Eyeing the interface of a minibinder for a cyclophilin-like protein

The target is a cyclophilin-like domain-containing protein from Phocaeicola, possibly a single domain of it.

Target sequence: MSVIAVLLFVAVTSYGNNLGKAPIQFNKDKICNKSKTMERDTIKLHIGSKVFVAVLENNSSAMALKELLAKCNVTVEMSDYAHMEKVGTLGVRLPRNDEWIQTDSGDLILYQGHYMVIYYDRNSYSLTRLGKIINVTQDELKNALGKGNVTVVLSLE

Starting minibinder: DEEILWRIKRDILSRKLYERYEAKGRSEEFKKAFRAFLAKYPDGDPDEEDFERFLASLEAALQ

All structures and binding effects described here are computed predictions, and none has been measured.

The first step makes the substitutions D11V, in the binder's first helix, and F34S, in its second. The starting design cannot be placed reliably on the target, so neither old residue has known partners. The pair is predicted to shift binding unfavorably. The variant's placement is just as uncertain, leaving no contacts to explain the result, and the starting design stays.

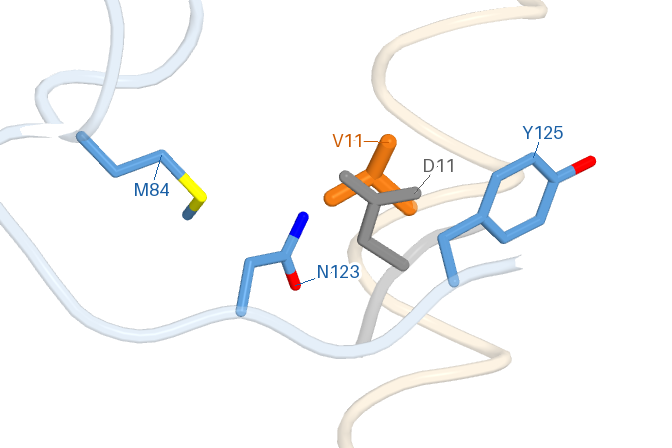
D11V near target M84, N123 and Y125, with the old side chain in gray, the new one in orange and target residues in blue. The close-ups each come from a single predicted structure, whose polar contacts are dashed; a bond that most other predictions lack is treated as absent in the text.

Next come Y18M in the first helix and L38F in the second, again replacing residues with no known partners. The model says the interface is about as strong as before. M18 now lies against the target's W100, and F38 against its Y125 and S126. These contacts suit greasy side chains but bring no clear gain, so neither substitution is kept.

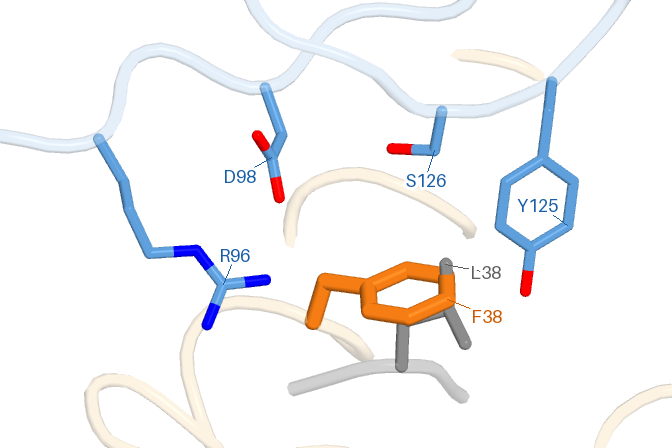
L38F with target R96, D98, Y125 and S126.

Still working from the unplaced starting design, the third step combines S14L in the first helix with F34L and L38K in the second. Together they decrease predicted affinity. No dependable binding arrangement emerges to show why, and all three are dropped.

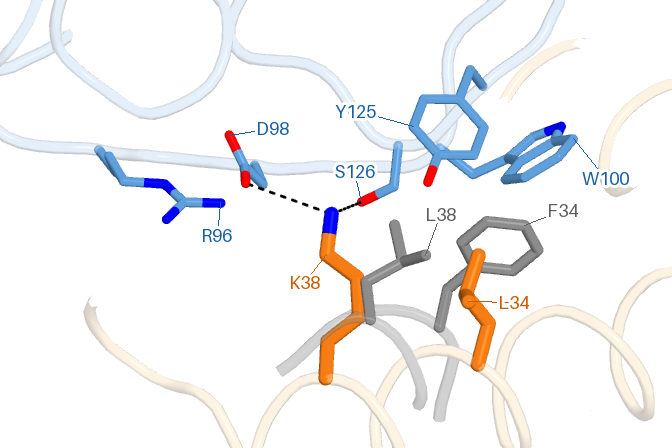
L38K and F34L with target R96, D98, W100, Y125 and S126.

The fourth step applies D11S, L38F and the loop substitution G44D to the same design. Contact with the target should strengthen greatly, and this becomes the best design so far. S11 hydrogen-bonds to the target's N123 and rests against its Y125. F38 meets target Y125 and S126, while D44 only brushes target R96 and Q112. A small, neutral serine and an aromatic ring plausibly suit the surface around Y125, though the credit belongs to the set.

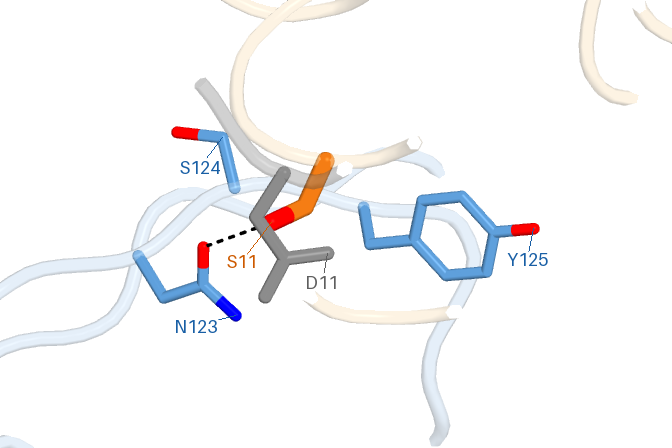
D11S with target N123, S124 and Y125.

Now I4L and F38A are tried. The binder's I4 nestles among target Y81, V87, Y111 and Y115, while F38 covers target Y125 and S126. Modelled binding shifts very unfavorably, and the pair is discarded. L4 keeps the same neighbors, but A38 makes no lasting contact. Despite some new contacts elsewhere, the binder's F51 leaves target Y125 and its D1 loses a hydrogen bond to target Y115. Removing the large ring is the likelier cause, although leucine's different shape may contribute.

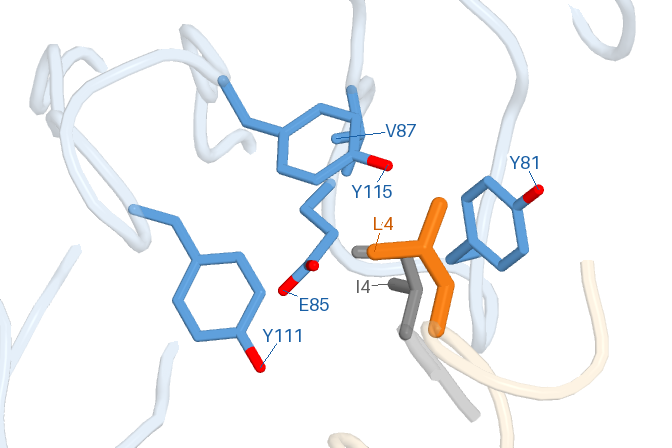
I4L with target Y81, E85, V87, Y111 and Y115.

E2R and Y18F both fall in the first helix, where E2 has no regular partner and Y18 leans on the target's W100. The model says the interface holds at about the same strength. R2 is also unengaged, and F18 reaches target W100 and Q102, suggesting that the tyrosine hydroxyl matters little. Neither substitution is carried forward.

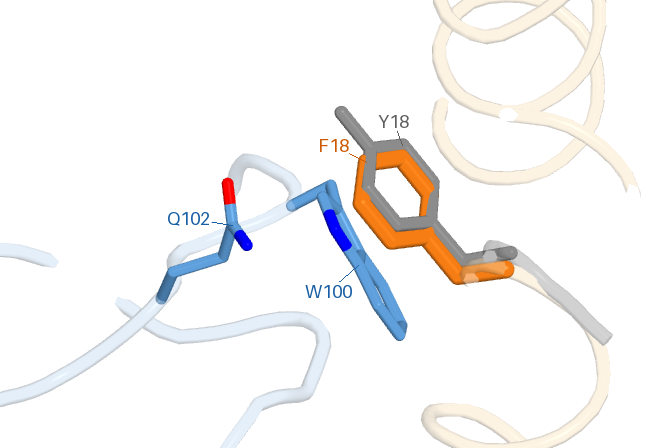
Y18F with target W100 and Q102.

The next pair is D1K and S11H. At the binder's tip, D1 hydrogen-bonds to target Y115 and, through a backbone interaction, to target Y81. S11 sits by target N123 and Y125. Predicted affinity falls sharply, and the pair is rejected. The model can no longer settle on a placement. Histidine may crowd a spot that fits serine, or the reversed charge at the tip may be unwelcome.

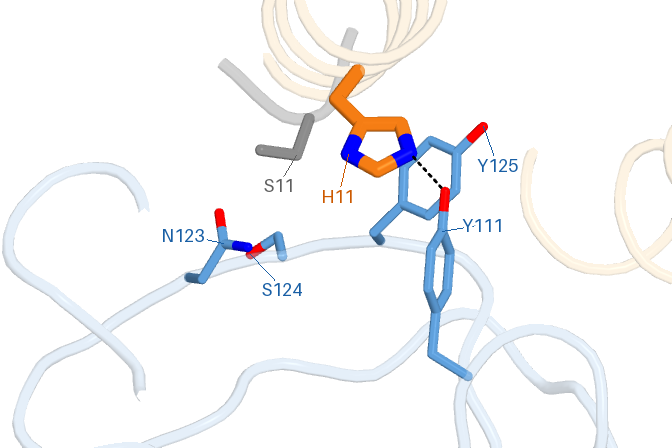
S11H with target Y111, N123, S124 and Y125.

D1Q changes that same hydrogen-bonding tip, alongside D44E, where the aspartate skims target R96 and Q112. Contact with the target should persist largely unchanged. Q1 only grazes target Y81, and E44 stays as peripheral as its predecessor. The hydrogen bonds from D1 therefore seem dispensable, and the best design so far stands.

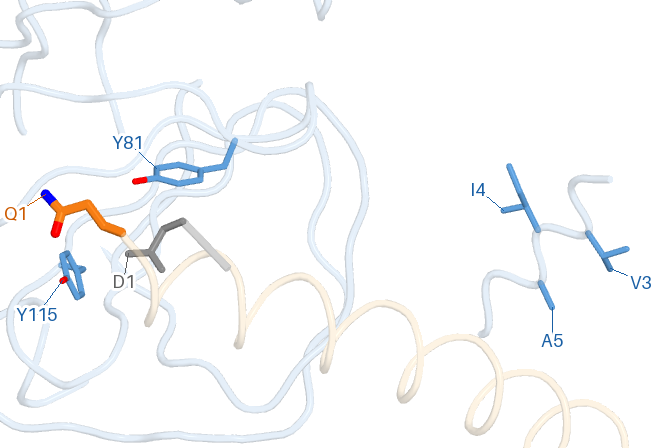
D1Q with target V3, I4, A5, Y81 and Y115.

R7M and R35L replace an arginine in each of the first two helices. R7 forms a salt bridge with target E85, hydrogen-bonds to target Y119 and lies along target Y111 and Y125. R35 pairs with target E99. Binding is predicted to shift unfavorably, so both arginines stay. M7 preserves the contacts with Y111 and Y125 but lacks the polar ones, and L35 finds no stable partner. Lost charge pairing is a reasonable explanation.

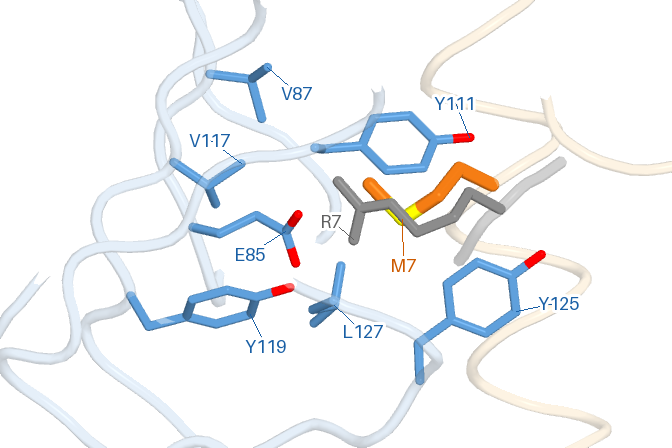
R7M with target E85, V87, Y111, V117, Y119, Y125 and L127.

The tenth step makes E3Y, R7E and S14D along the first helix. E3 lightly touches target Y111, Q112 and Y115, R7 pairs with target E85, and S14 sits against target W100. The model says the interface weakens greatly, and the set is dropped. No reliable placement remains. A glutamate facing E85 would be repelled, and an aspartate beside the tryptophan could be costly to shield from water.

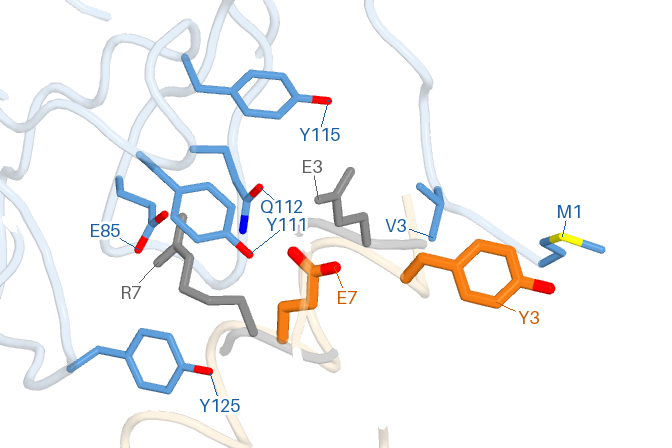
R7E and E3Y, laid onto the earlier design's pose, with target M1, V3, E85, Y111, Q112, Y115 and Y125.

F30Y, R35E and P42D follow. In the second helix, F30 contacts target W100 and R35 pairs with target E99, while the loop residue P42 makes a backbone hydrogen bond with target R96. Predicted affinity drops steeply, and none is kept. Y30 stays on W100, but E35 trades the salt bridge for a hydrogen bond to W100's backbone, and D42 scarcely reaches R96. Other contacts rearrange too. Putting an acid near E99 may be part of the cost.

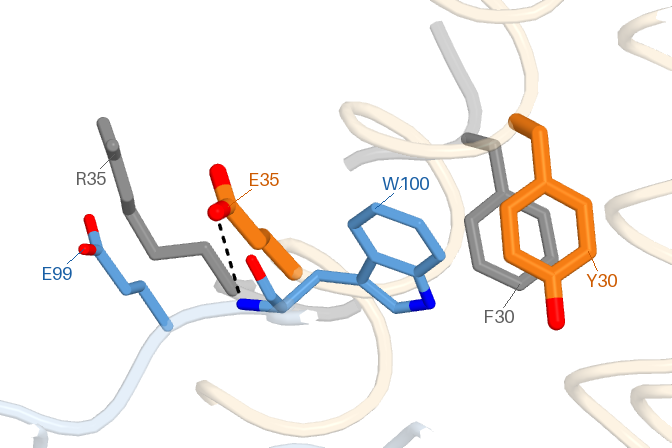
R35E and F30Y with target E99 and W100.

E3D and R15F alter a residue at the fringe of target Y111, Q112 and Y115, and another resting on target S124. Contact with the target should weaken, so the pair is set aside. The shorter D3 only grazes Y111, while F15 still meets S124. Such small contact changes do not readily explain the loss.

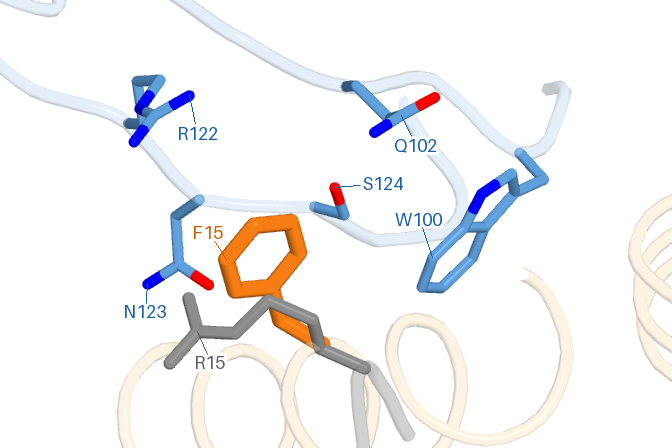
R15F with target W100, Q102, R122, N123 and S124.

Next are Y18W and D45S. Y18 leans on target W100, and the loop residue D45 lies against target Y111 while hydrogen-bonding to it and to Q112. Predicted binding shifts favorably, making this the best design so far. W18 remains on W100 and S45 keeps the bond to Q112. The binder's E3 now engages target Y111, and its S11 bonds to the backbone of target S124. The broader ring may cover W100 better, or removing a nearby acid may let E3 move in.

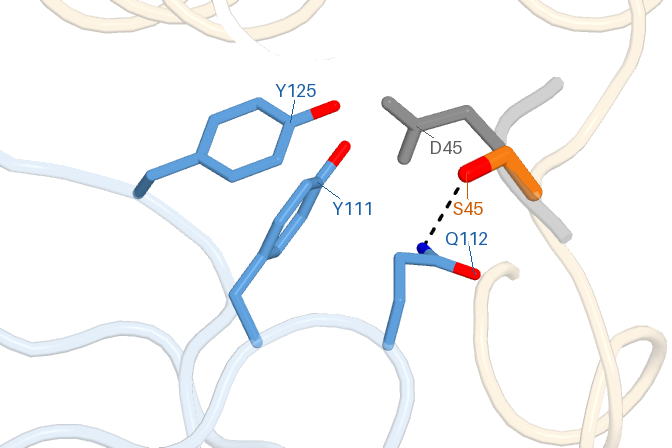
D45S with target Y111, Q112 and Y125.

R15K and F30N replace the binder residues resting on target S124 and W100, respectively. The model says the interface becomes much weaker, and both are discarded. The binder's placement is again uncertain. Lysine preserves the charge, so suspicion falls more on swapping a hydrophobic ring for a small polar amide beside W100.

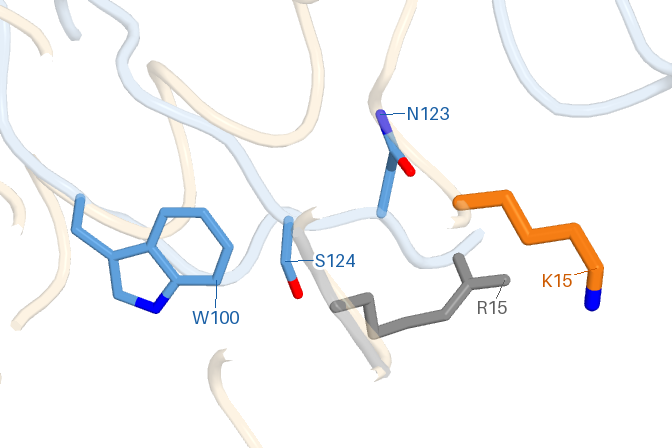
R15K, laid onto the earlier design's pose, with target W100, N123 and S124.

I12V and F34A each shrink a helical side chain. I12 has no consistent target partner, and F34 touches target W100. Predicted affinity increases, and the pair joins the best design so far. V12 remains unengaged and A34 still reaches W100. The binder's E3 gains a hydrogen bond to target Q112 and its R10 one to target Y111, while S11 loses contact with target Y125 and Y41 with target R96. The helices may settle differently, but smaller size is no general rule, since serine and leucine at position 34 both appeared in poorer variants of the starting design.

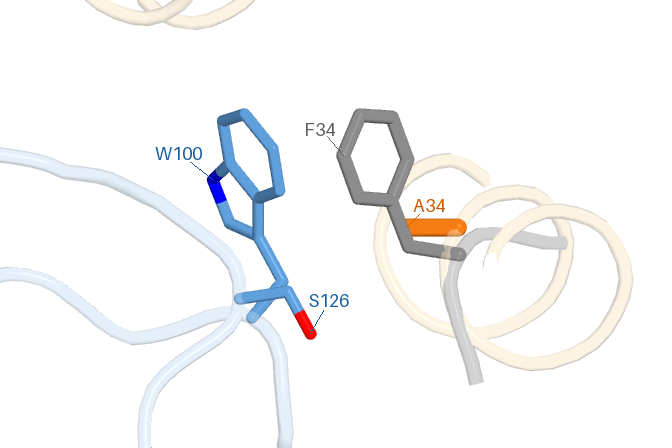
F34A with target W100 and S126.

R7E and F30D put acids in place of the arginine paired with target E85 and the ring against target W100. Contact with the target should weaken severely, and neither is retained. The model finds no trustworthy placement. Both positions have featured in earlier large losses, consistent with repulsion at E85 and a poor fit for polar groups at position 30.

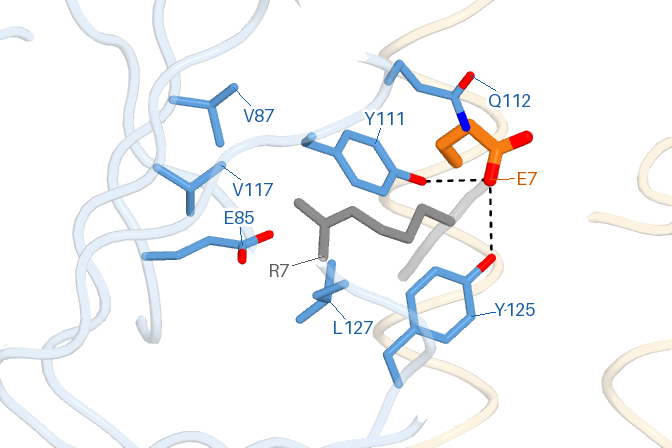
R7E with target E85, V87, Y111, Q112, V117, Y125 and L127.

R35E is now paired with D43E. R35 bridges to target E99, while the loop residue D43 just reaches target R96. Modelled binding shifts very unfavorably, so the pair is dropped. E35 has no lasting partner, and E43 only skims target R96 and Q112. Despite gains elsewhere, the binder's E3 and I4 no longer rest against target Y111. With the loop substitution so mild, repulsion from E99 is the likelier cause.

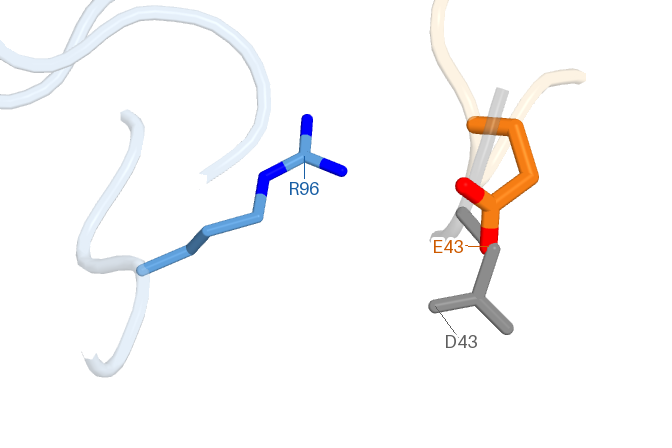
D43E with target R96.

Another step combines L5F, R35S and D44G. L5 touches target Y81, R35 pairs with target E99, and D44 brushes target R96 and Q112. The model says the interface stays about as strong, and the set is not adopted. F5 and S35 lose their partners, while G44 makes a backbone hydrogen bond with Q112. Unless that bond compensates, the salt bridge at position 35 seems optional, which would point to R7M in the earlier loss of both arginines.

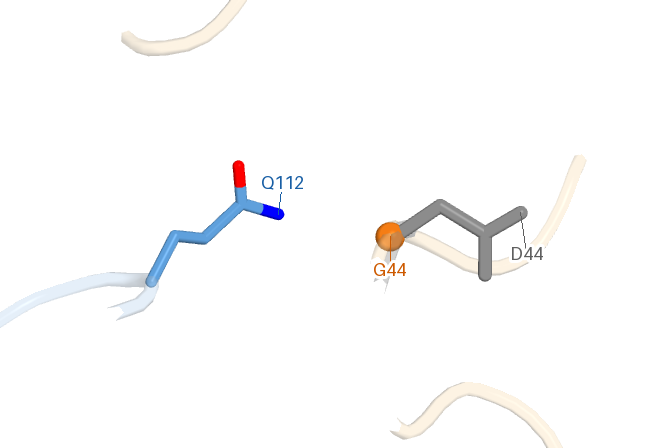
D44G with target Q112.

The best design overall carries D11S, I12V, Y18W, F34A, L38F, G44D and D45S. It is predicted to bind far better than the starting design, with a confidently modelled interface.

Final minibinder: DEEILWRIKRSVLSRKLWERYEAKGRSEEFKKAARAFFAKYPDDSPDEEDFERFLASLEAALQ

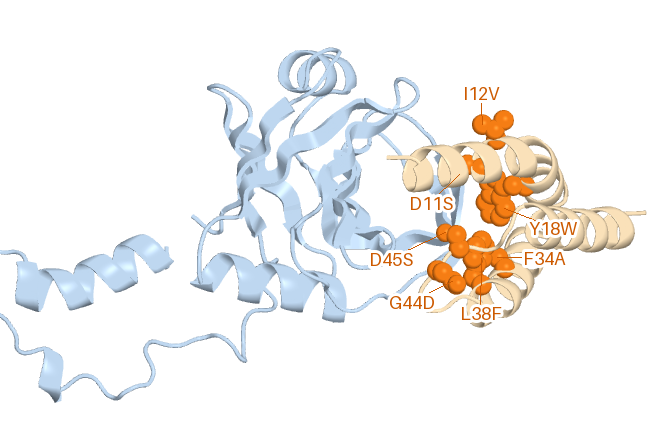
The final complex, with the target in pale blue, the binder in pale orange and side chains that differ from the start as orange spheres.

The predictions favor a binder that covers the target's exposed aromatic residues and respects its charges. On the first helix, hydrophobic I4 and I8 sit by target Y81, and E3 and R10 hydrogen-bond to target Y111. Arginine suits position 7, where it pairs with target E85 while lying along the tyrosines, and a small polar residue suits position 11 near target S124. Around target W100, the favored arrangement has aromatic rings at binder positions 18, 30 and 38, with alanine at 34. F38 also covers target Y125, and S45 supplies neutral hydrogen bonds to target Y111 and Q112.

Binder positions 2 and 44 appear more forgiving. The predictions argue against acids at 7 and 35, small polar residues at 30, a bulky residue at 11 and removal of the ring at 38. Each of these lessons is an inference from substitutions made in combination.